A binder at this site must meet hydrophobic side chains interspersed with charged and polar groups, on both helices and loops, and any polar group it buries needs a partner to replace water. The target was a bacterial tyrosine-type recombinase/integrase, possibly a single domain of it, and the binder was a nanobody (VHH).

Target sequence: MFDNRKHLTSREVERLLEAIKGSRNAPRDFCLVLLMYRHGLRVSEACRLRLDQVDTKSRQLHVTRLKGGLSTTHPLRGDELRAIQKWLSVRGKLKPESKAFFVSEQKKPLHRSTVNLSRWKSFCPIASAK

Starting nanobody: EVQLQASGGGLVQAGGSLRLSCAASRSISSFGMTGWYRQAPGKQRELVASIVGAGITNYPDSVKGRFAISRDNAENTVYLQMNSLKPEDTAVYYCNTRGFFGPDFWGQGTQVTVSS

Computed backbone of the complex, before any changes:
């Protein structure tokens, strides 16, 4: 038995965002999924995102692309800023030594294994679009 | 799976214009990024235009001001308008979209040839 589809639709992303609100690590995970969705980040790009790439004062995200993409600067919308500020409040209480924007409960940069489709499907049953 | 169909290539004189189309089997506005890449013989594939879920577009300096990417969500189609074409723009052009949490999806290439 196989799940052949290896991506989420827009509707599934919206459902995931709603499901995250009631979960452990909600401020981190909501911000992560929202930024990935709006700015087209690969999982590896999101996991490598650094604090100095997120400028809440100027409302800019400095996007670094991998695999030959074009690195550039994107504006941040109000809902993204709110999600970022919620996460940074929680992150600040952890006092991590890492410069990574997203950190685990152990205060280290997120691993790709934390941010993968299989984990999110088990967390929120998201059916394939067929 | 997302199917992409690229079209609109051809032979054009320098200074001319072409519009490439990339039709998708599903809404491409629901993916994180859609882009146009090109590859000339003996060269590495390079990104020439991208559009992300928020509608932000980006271009390398080599085509900025001459190329414009746009999308039509009603038709599930992304376009590349190429103006002021130069012989250096000769390449096979590919469209690509990135599935959210998923792999890249690529269209078949369309040949663009700019004669001097």
């Amino acid at each position: 038995m196989f799940d052949n589809r290896k991506h989420l639709t827009s509707r599934e992303v919206e459902r995931l965002l709603e499901a995250i609100k009631g979960s452990r690590n909600a401020p981190r995970d909501f911000c992560l999924v929202l930024l990935m969705y709006r700015h087209g980040l690969r999982v590896s790009e999101a996991c490598r995102l650094r604090l100095d790439q997120v400028d809440t004062k100027s409302r800019q995200l400095h996007v670094t692309r991998l695999k030959g993409g074009l690195s550039t600067t994107h504006p941040l919308r109000g809902d993204e800023l709110r999600a970022i500020q919620k996460w940074l409040s929680v992150r600040g209480k952890l006092k991590p030594e890492s410069k990574a924007f997203f950190v685990s409960e152990q205060k280290k940069p997120l691993h790709r294994s934390t941010v993968n489709l299989s984990r999110w499907k088990s967390f929120c049953p998201i059916a394939s679009a067929k | 799976e997302v199917q992409l169909q690229a079209s609109g290539g051809g032979l054009v004189q320098a200074g001319g214009s072409l519009r490439l189309s990339c039709a998708a089997s599903r809404s491409i506005s629901s993916f994180g990024m859609t882009g146009w890449y090109r590859q000339a013989p003996g060269k590495q594939r390079e990104l020439v235009a991208s559009i992300v879920g928020a509608g932000i577009t980006n271009y390398p300096d080599s085509v900025k001001g001459r190329f414009a990417i746009s999308r039509d969500n009603a038709e599930n189609t992304v376009y590349l308008q190429m103006n002021s074409l130069k012989p250096e723009d000769t390449a096979v052009y590919y469209c690509n979209t990135r599935g959210f949490f998923g792999p890249d999806f690529w269209g078949q290439g369309t040949q663009v040839t700019v004669s001097s």

All structures and binding outcomes here were computed, not measured. Residues are numbered sequentially along each chain, without an antibody scheme.

The starting interface centred on the nanobody's CDR3 loop. Its F100 and F101 lay against hydrophobic target residues, while its R98 and D104 formed salt bridges with target E45 and R42, respectively. Each trial modified the working design, the best obtained up to that point.

## Trial 1: V52Q

With V52Q in CDR2, the binder's hold was predicted to loosen. V52 had only grazed target R38, and the variant could not be placed reliably on the target, so the cause remained uncertain.

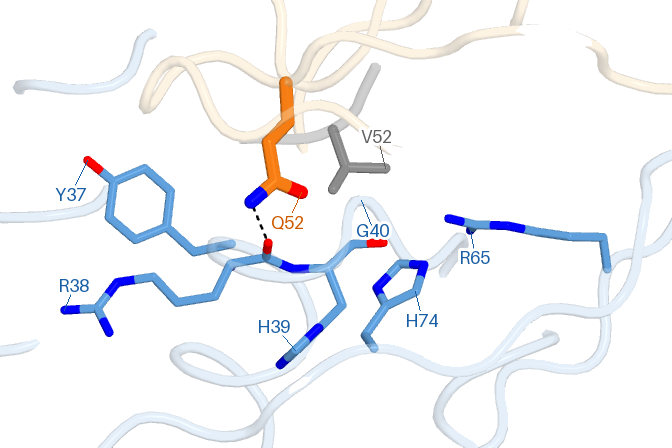
V52Q near target Y37, R38, H39 and H74, with the old side chain gray, the new one orange and target residues blue. These views use one predicted model apiece and draw its polar contacts as dashes; the text follows the consensus of the predictions, so the two can differ.

## Trial 2: G53A

Carrying G53A in CDR2, the binder was predicted to outbind the working design. Glycine had scarcely reached target Y37, whereas alanine packed against it, suggesting that the methyl group filled a small gap. Binder N58 gained a hydrogen bond to target H74, and binder F31 left target H7. G53A was kept.

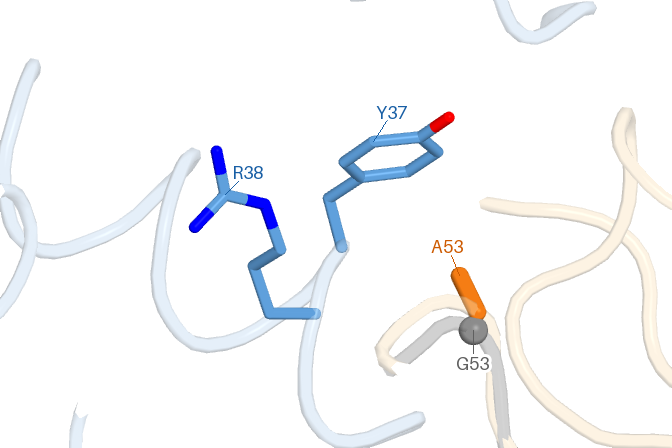
G53A beside target Y37 and R38.

## Trial 3: D104T

D104T was introduced in CDR3, and predicted binding declined. Aspartate had formed a salt bridge with target R42, which neutral threonine merely brushed. The hydrogen bond from binder N58 to target H74 also disappeared.

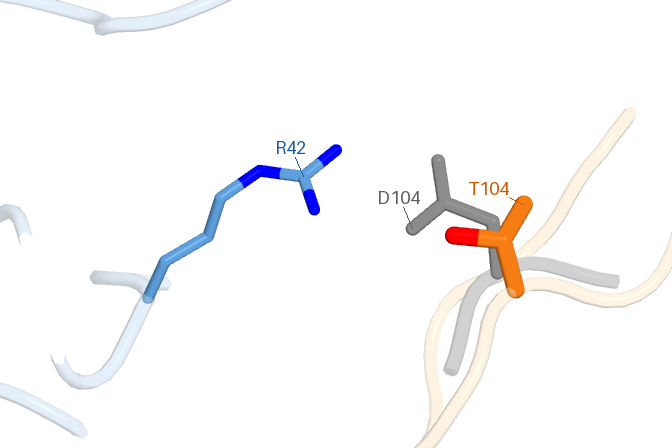
D104T and target R42.

## Trial 4: D104V

The computed consequence of D104V was a large loss in binding. Valine, which offers target R42 neither charge nor a hydrogen-bonding side chain, made no persistent contact. Binder N58 again lost its bond to target H74.

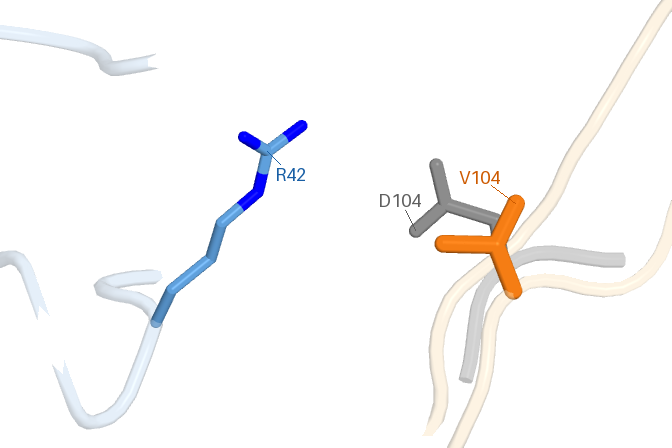
D104V shown with target R42.

## Trial 5: F31I/F101Y

With F31I/F101Y present, the modelled hold stayed about the same, and the pair was not kept. CDR1 position 31 had no stable contact before or after. F101 had packed against target L8, M36, V43, V115, L117 and W120, while the more polar tyrosine met K6 and L117. New hydrogen bonds from the CDR3 backbone to target H7, R42 and V43 may have offset the reduced packing and a lost backbone bond to L8.

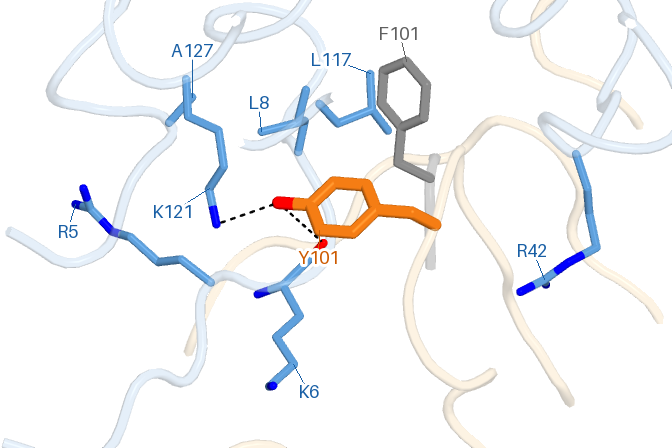
F101Y among target K6, L8, R42 and L117.

## Trial 6: Y59A/G102N

The Y59A/G102N variant appeared to match the working design in predicted binding and was set aside. CDR2 position 59 grazed target L70 either way. In CDR3, asparagine replaced faint contacts with target K6 and H7 by a hydrogen bond to the target V43 backbone. CDR1 also gained contacts, but binder F100 lost its backbone bond to target L8 and F101 its packing there, so the changes may have cancelled.

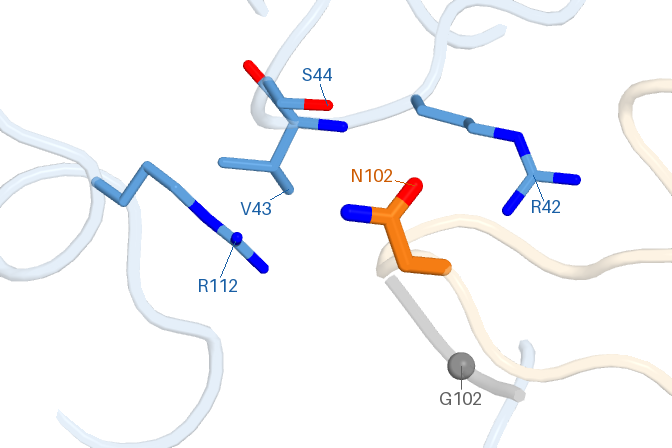
G102N near target R42, V43 and S44, with the old binder superposed on the new pose.

## Trial 7: D104Q

The mutation D104Q was made, and predicted binding fell sharply. Glutamine can form hydrogen bonds, yet it kept no steady contact with the target. Polarity alone apparently could not replace the negative charge facing target R42.

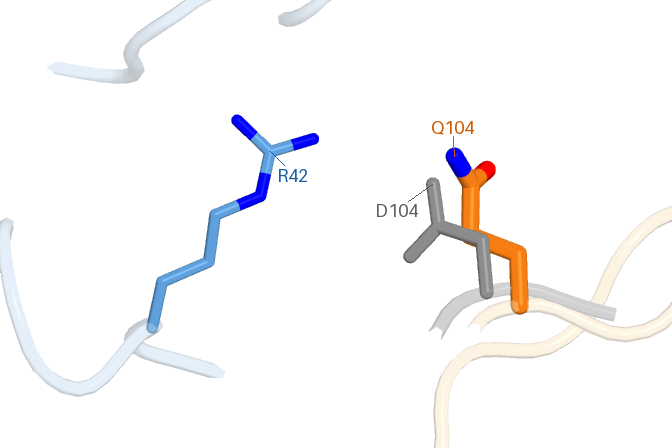
D104Q and target R42.

## Trial 8: Y59D/F105R

For Y59D/F105R, the computed effect was a loss of binding. Position 59 moved from grazing target L70 to grazing P75, and CDR3 position 105 gave up its faint contact with target H7. The pose shifted, breaking hydrogen bonds from binder N58 to target T72 and H74, and from the binder F100 backbone to target L8. Neither mutation was tested alone.

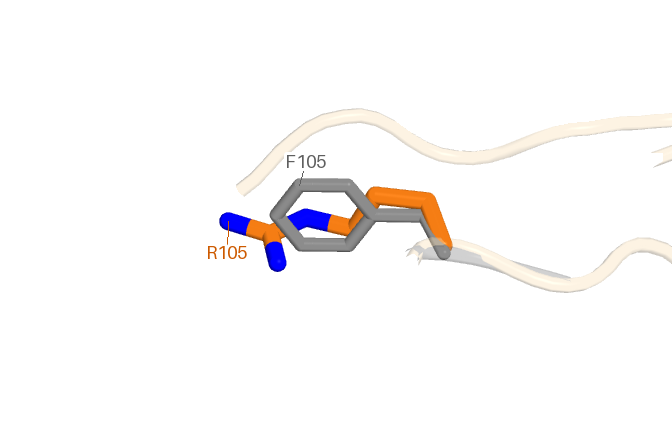
F105R, with the old binder superposed on the new pose and no target residue near enough to draw.

## Trial 9: F31H

With F31H in CDR1, the hold was expected to remain similar, and F31 was retained. Phenylalanine had made no lasting contact, and histidine only skimmed target H7, consistent with a peripheral position. Binder S30 gained contacts with target L8 and S10 without evident benefit.

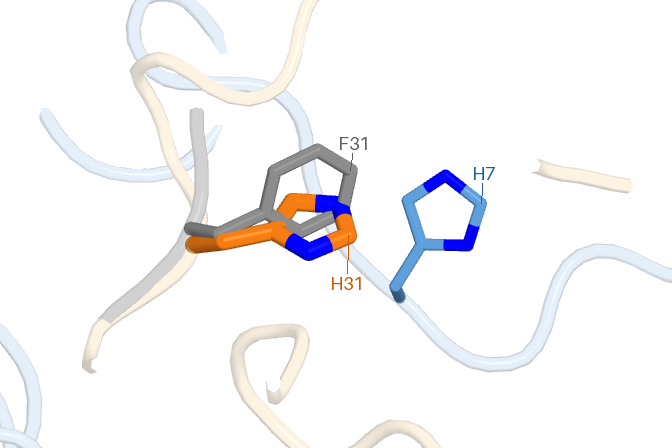
F31H beside target H7.

## Trial 10: R26F/A54R

Bearing R26F/A54R, the binder was predicted to fall far short of the working design. R26F removed a positive charge near target R5 but formed no stable contact. A54 had packed against target R38 and shared a backbone hydrogen bond with it; the much longer arginine instead paired with target E14. In the shifted pose, CDR2 lost contacts with target T72, H74 and P75, which probably outweighed the new salt bridge. The individual effects were not separated.

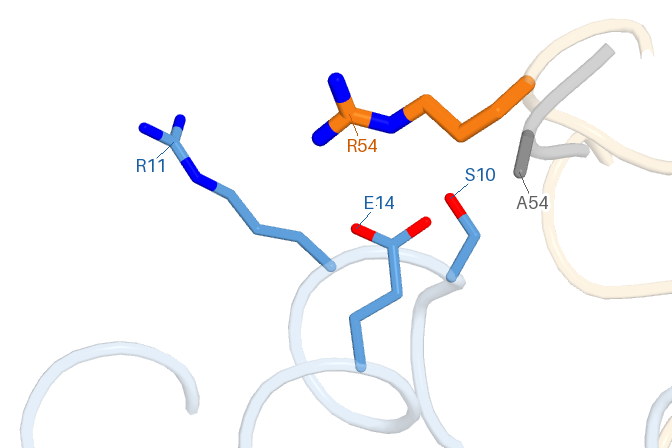
A54R near target S10, R11 and E14, with the old binder superposed on the new pose.

## Trial 11: D104I

D104I was introduced, and computed binding declined steeply. No dependable pose emerged, so the new contacts were unknown. Losing the salt bridge to target R42 was the likeliest cause, as with the other uncharged replacements.

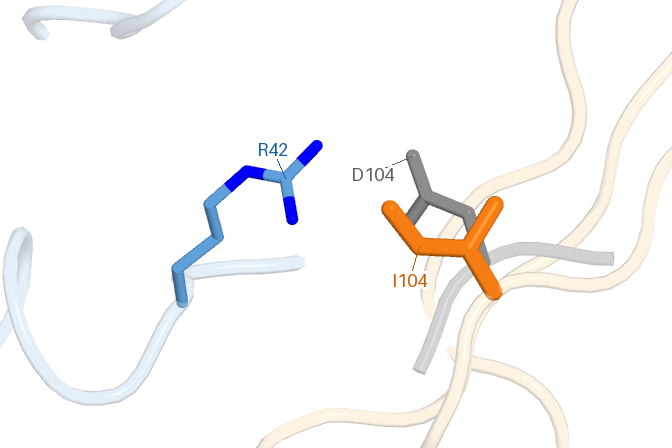
D104I and target R42, with the variant superposed on the earlier design's pose.

## Trial 12: S30R

The predicted consequence of S30R in CDR1 was weaker binding. Serine had rested against target T9, whereas arginine only brushed target S10, and binder F100 lost its backbone bond to target L8. A long, positive side chain may have fitted poorly there.

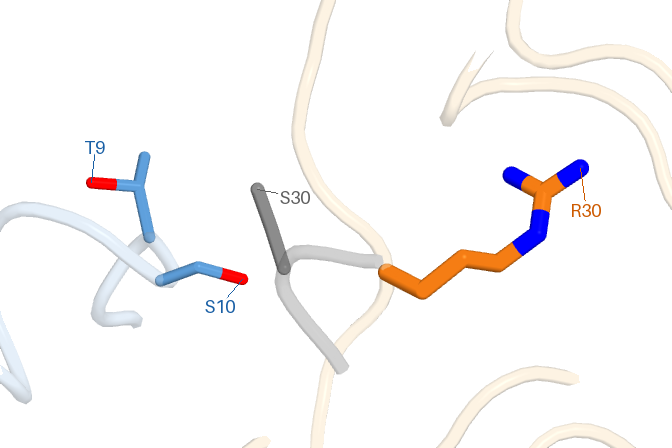
S30R beside target T9 and S10.

## Trial 13: G32P/P103D

With G32P/P103D present, the hold was predicted to tighten. In CDR1, proline turned glycine's marginal contact with target Y37 into packing and may have stiffened the loop. In CDR3, aspartate preserved the packing against target K6 and added a salt bridge to it. Binder S29, F31 and A53 gained contacts, although F100 lost its backbone bond to target L8 and F101 left target M36 and V43. Both mutations were carried forward, their separate contributions unknown.

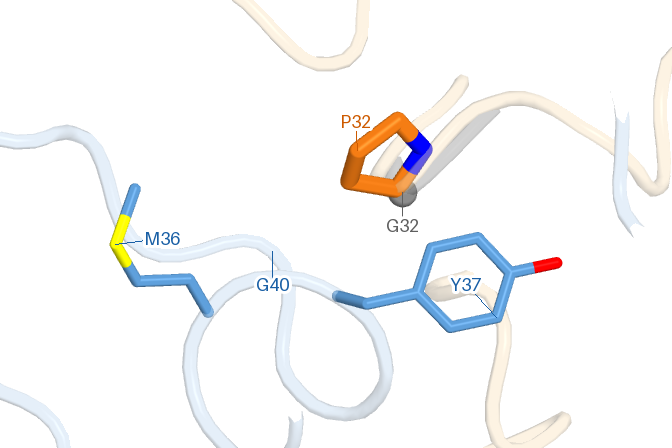
G32P near target M36, Y37 and G40.

## Trial 14: V52I

With V52I in place, the binder was modelled as much weaker than the working design. Valine had packed against target R38, H39 and H74; isoleucine kept H39 and H74 only. Binder A53 and A54 also lost their packing on R38, and binder S29 its bond to target Y37. The extra bulk plausibly pushed a closely fitted CDR2 off R38.

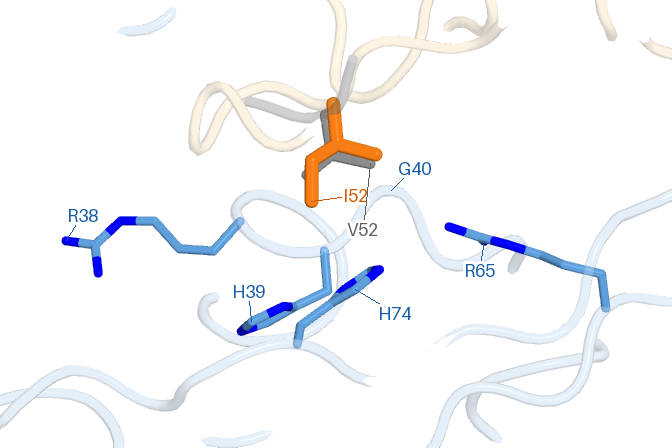
V52I among target R38, H39 and H74.

## Trial 15: I56A/R98H

The pair I56A/R98H was introduced, and predicted binding declined. Shortening I56 in CDR2 preserved contact with target H74 but removed that with P75, and binder N58 traded its bond to H74 for one to the target L70 backbone. H98 packed against target G40 and R42 without arginine's hydrogen bond to the G40 backbone.

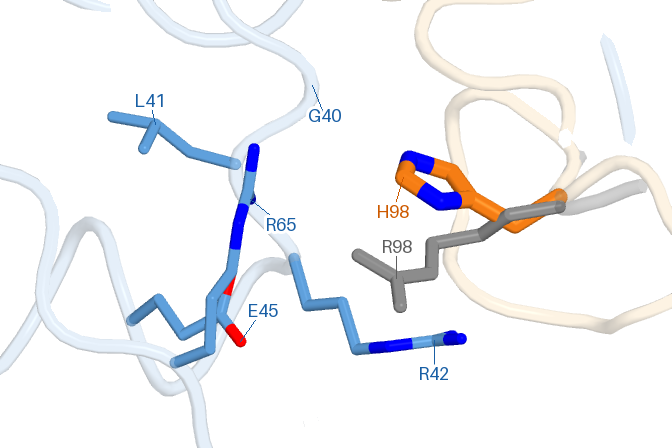
R98H in the double mutant, near target G40, R42 and R65.

## Trial 16: R98H

R98H alone made little difference to computed binding and was not kept. Histidine maintained the bond to the target G40 backbone and the packing on R42, without arginine's like-charge approach to target R42 and R65. This implicated I56A in the preceding decline, either alone or in combination.

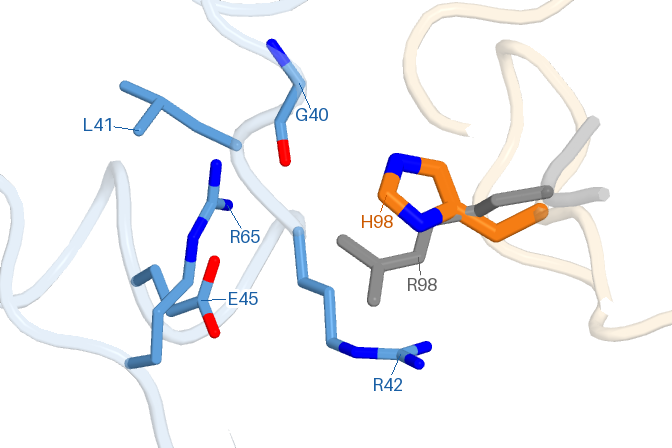
R98H alone, near target G40, R42 and R65.

## Trial 17: F100L

With F100L in CDR3, the binder was expected to hold more tightly, and the mutation was kept. Phenylalanine had contacted target L8, V13, L16, V33 and Y37, whereas leucine lay against M36 and Y37. Binder F101 also left target L8. Leucine may have fitted this hydrophobic surface with less strain, but the contacts did not explain the gain.

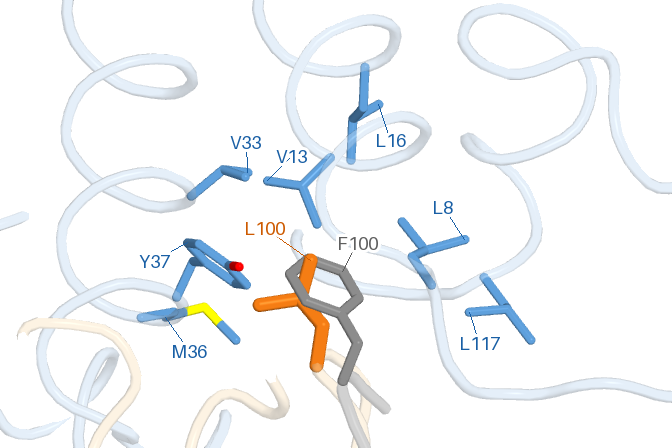
F100L among target L8, V13, V33, M36 and Y37.

## Trial 18: F101N

Carrying F101N, the binder was predicted to roughly equal the working design, so F101 stayed. Packing against target L16 and L117 gave way to a glancing contact with A127, and binder D103 stopped packing on target K6. Why these losses cost so little was unclear.

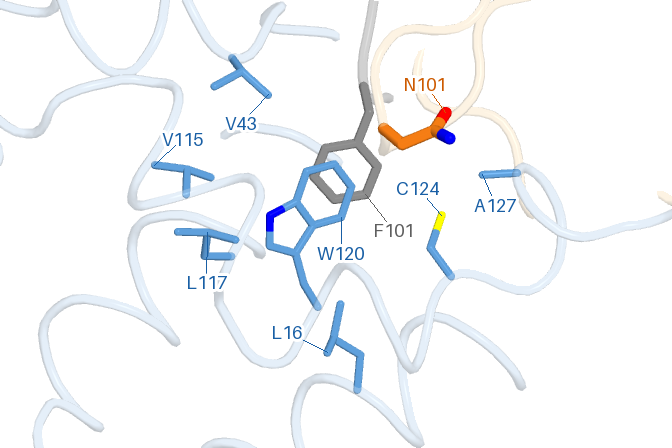
F101N near target L16, L117 and A127.

## The resulting design

The best design combined G32P/G53A/F100L/P103D. Its predicted binding was far better than that of the starting nanobody, and its interface was modelled with confidence.

Final nanobody: EVQLQASGGGLVQAGGSLRLSCAASRSISSFPMTGWYRQAPGKQRELVASIVAAGITNYPDSVKGRFAISRDNAENTVYLQMNSLKPEDTAVYYCNTRGLFGDDFWGQGTQVTVSS

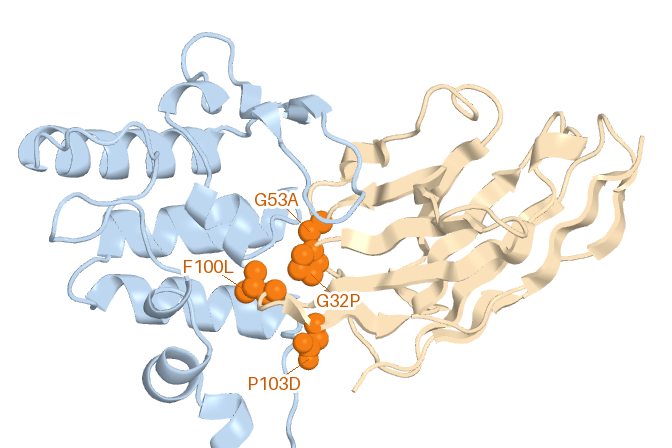
The final complex, with the target pale blue, the binder pale orange and side chains that differ from the start as orange spheres.

The predictions favored a negative charge facing target R42, supplied by binder D104. They also favored a closely fitted CDR2: valine at 52 and alanines at 53 and 54 along target Y37 to H39, isoleucine at 56 on target H74 and P75, and N58 hydrogen bonding to target T72 and H74. Leucine was preferred to phenylalanine at binder position 100, against target M36 and Y37. Binder P32 and D103, beside target Y37 and K6, were favored as a pair, while positions 31, 98 and 101 tolerated some substitution.

The models argued against uncharged residues at binder position 104, side chains larger than valine at 52, arginine at 30 and, probably, a shortened side chain at 56. Combinations that pulled CDR2 away from target T72 and H74 were also disfavored, even when they created a salt bridge elsewhere.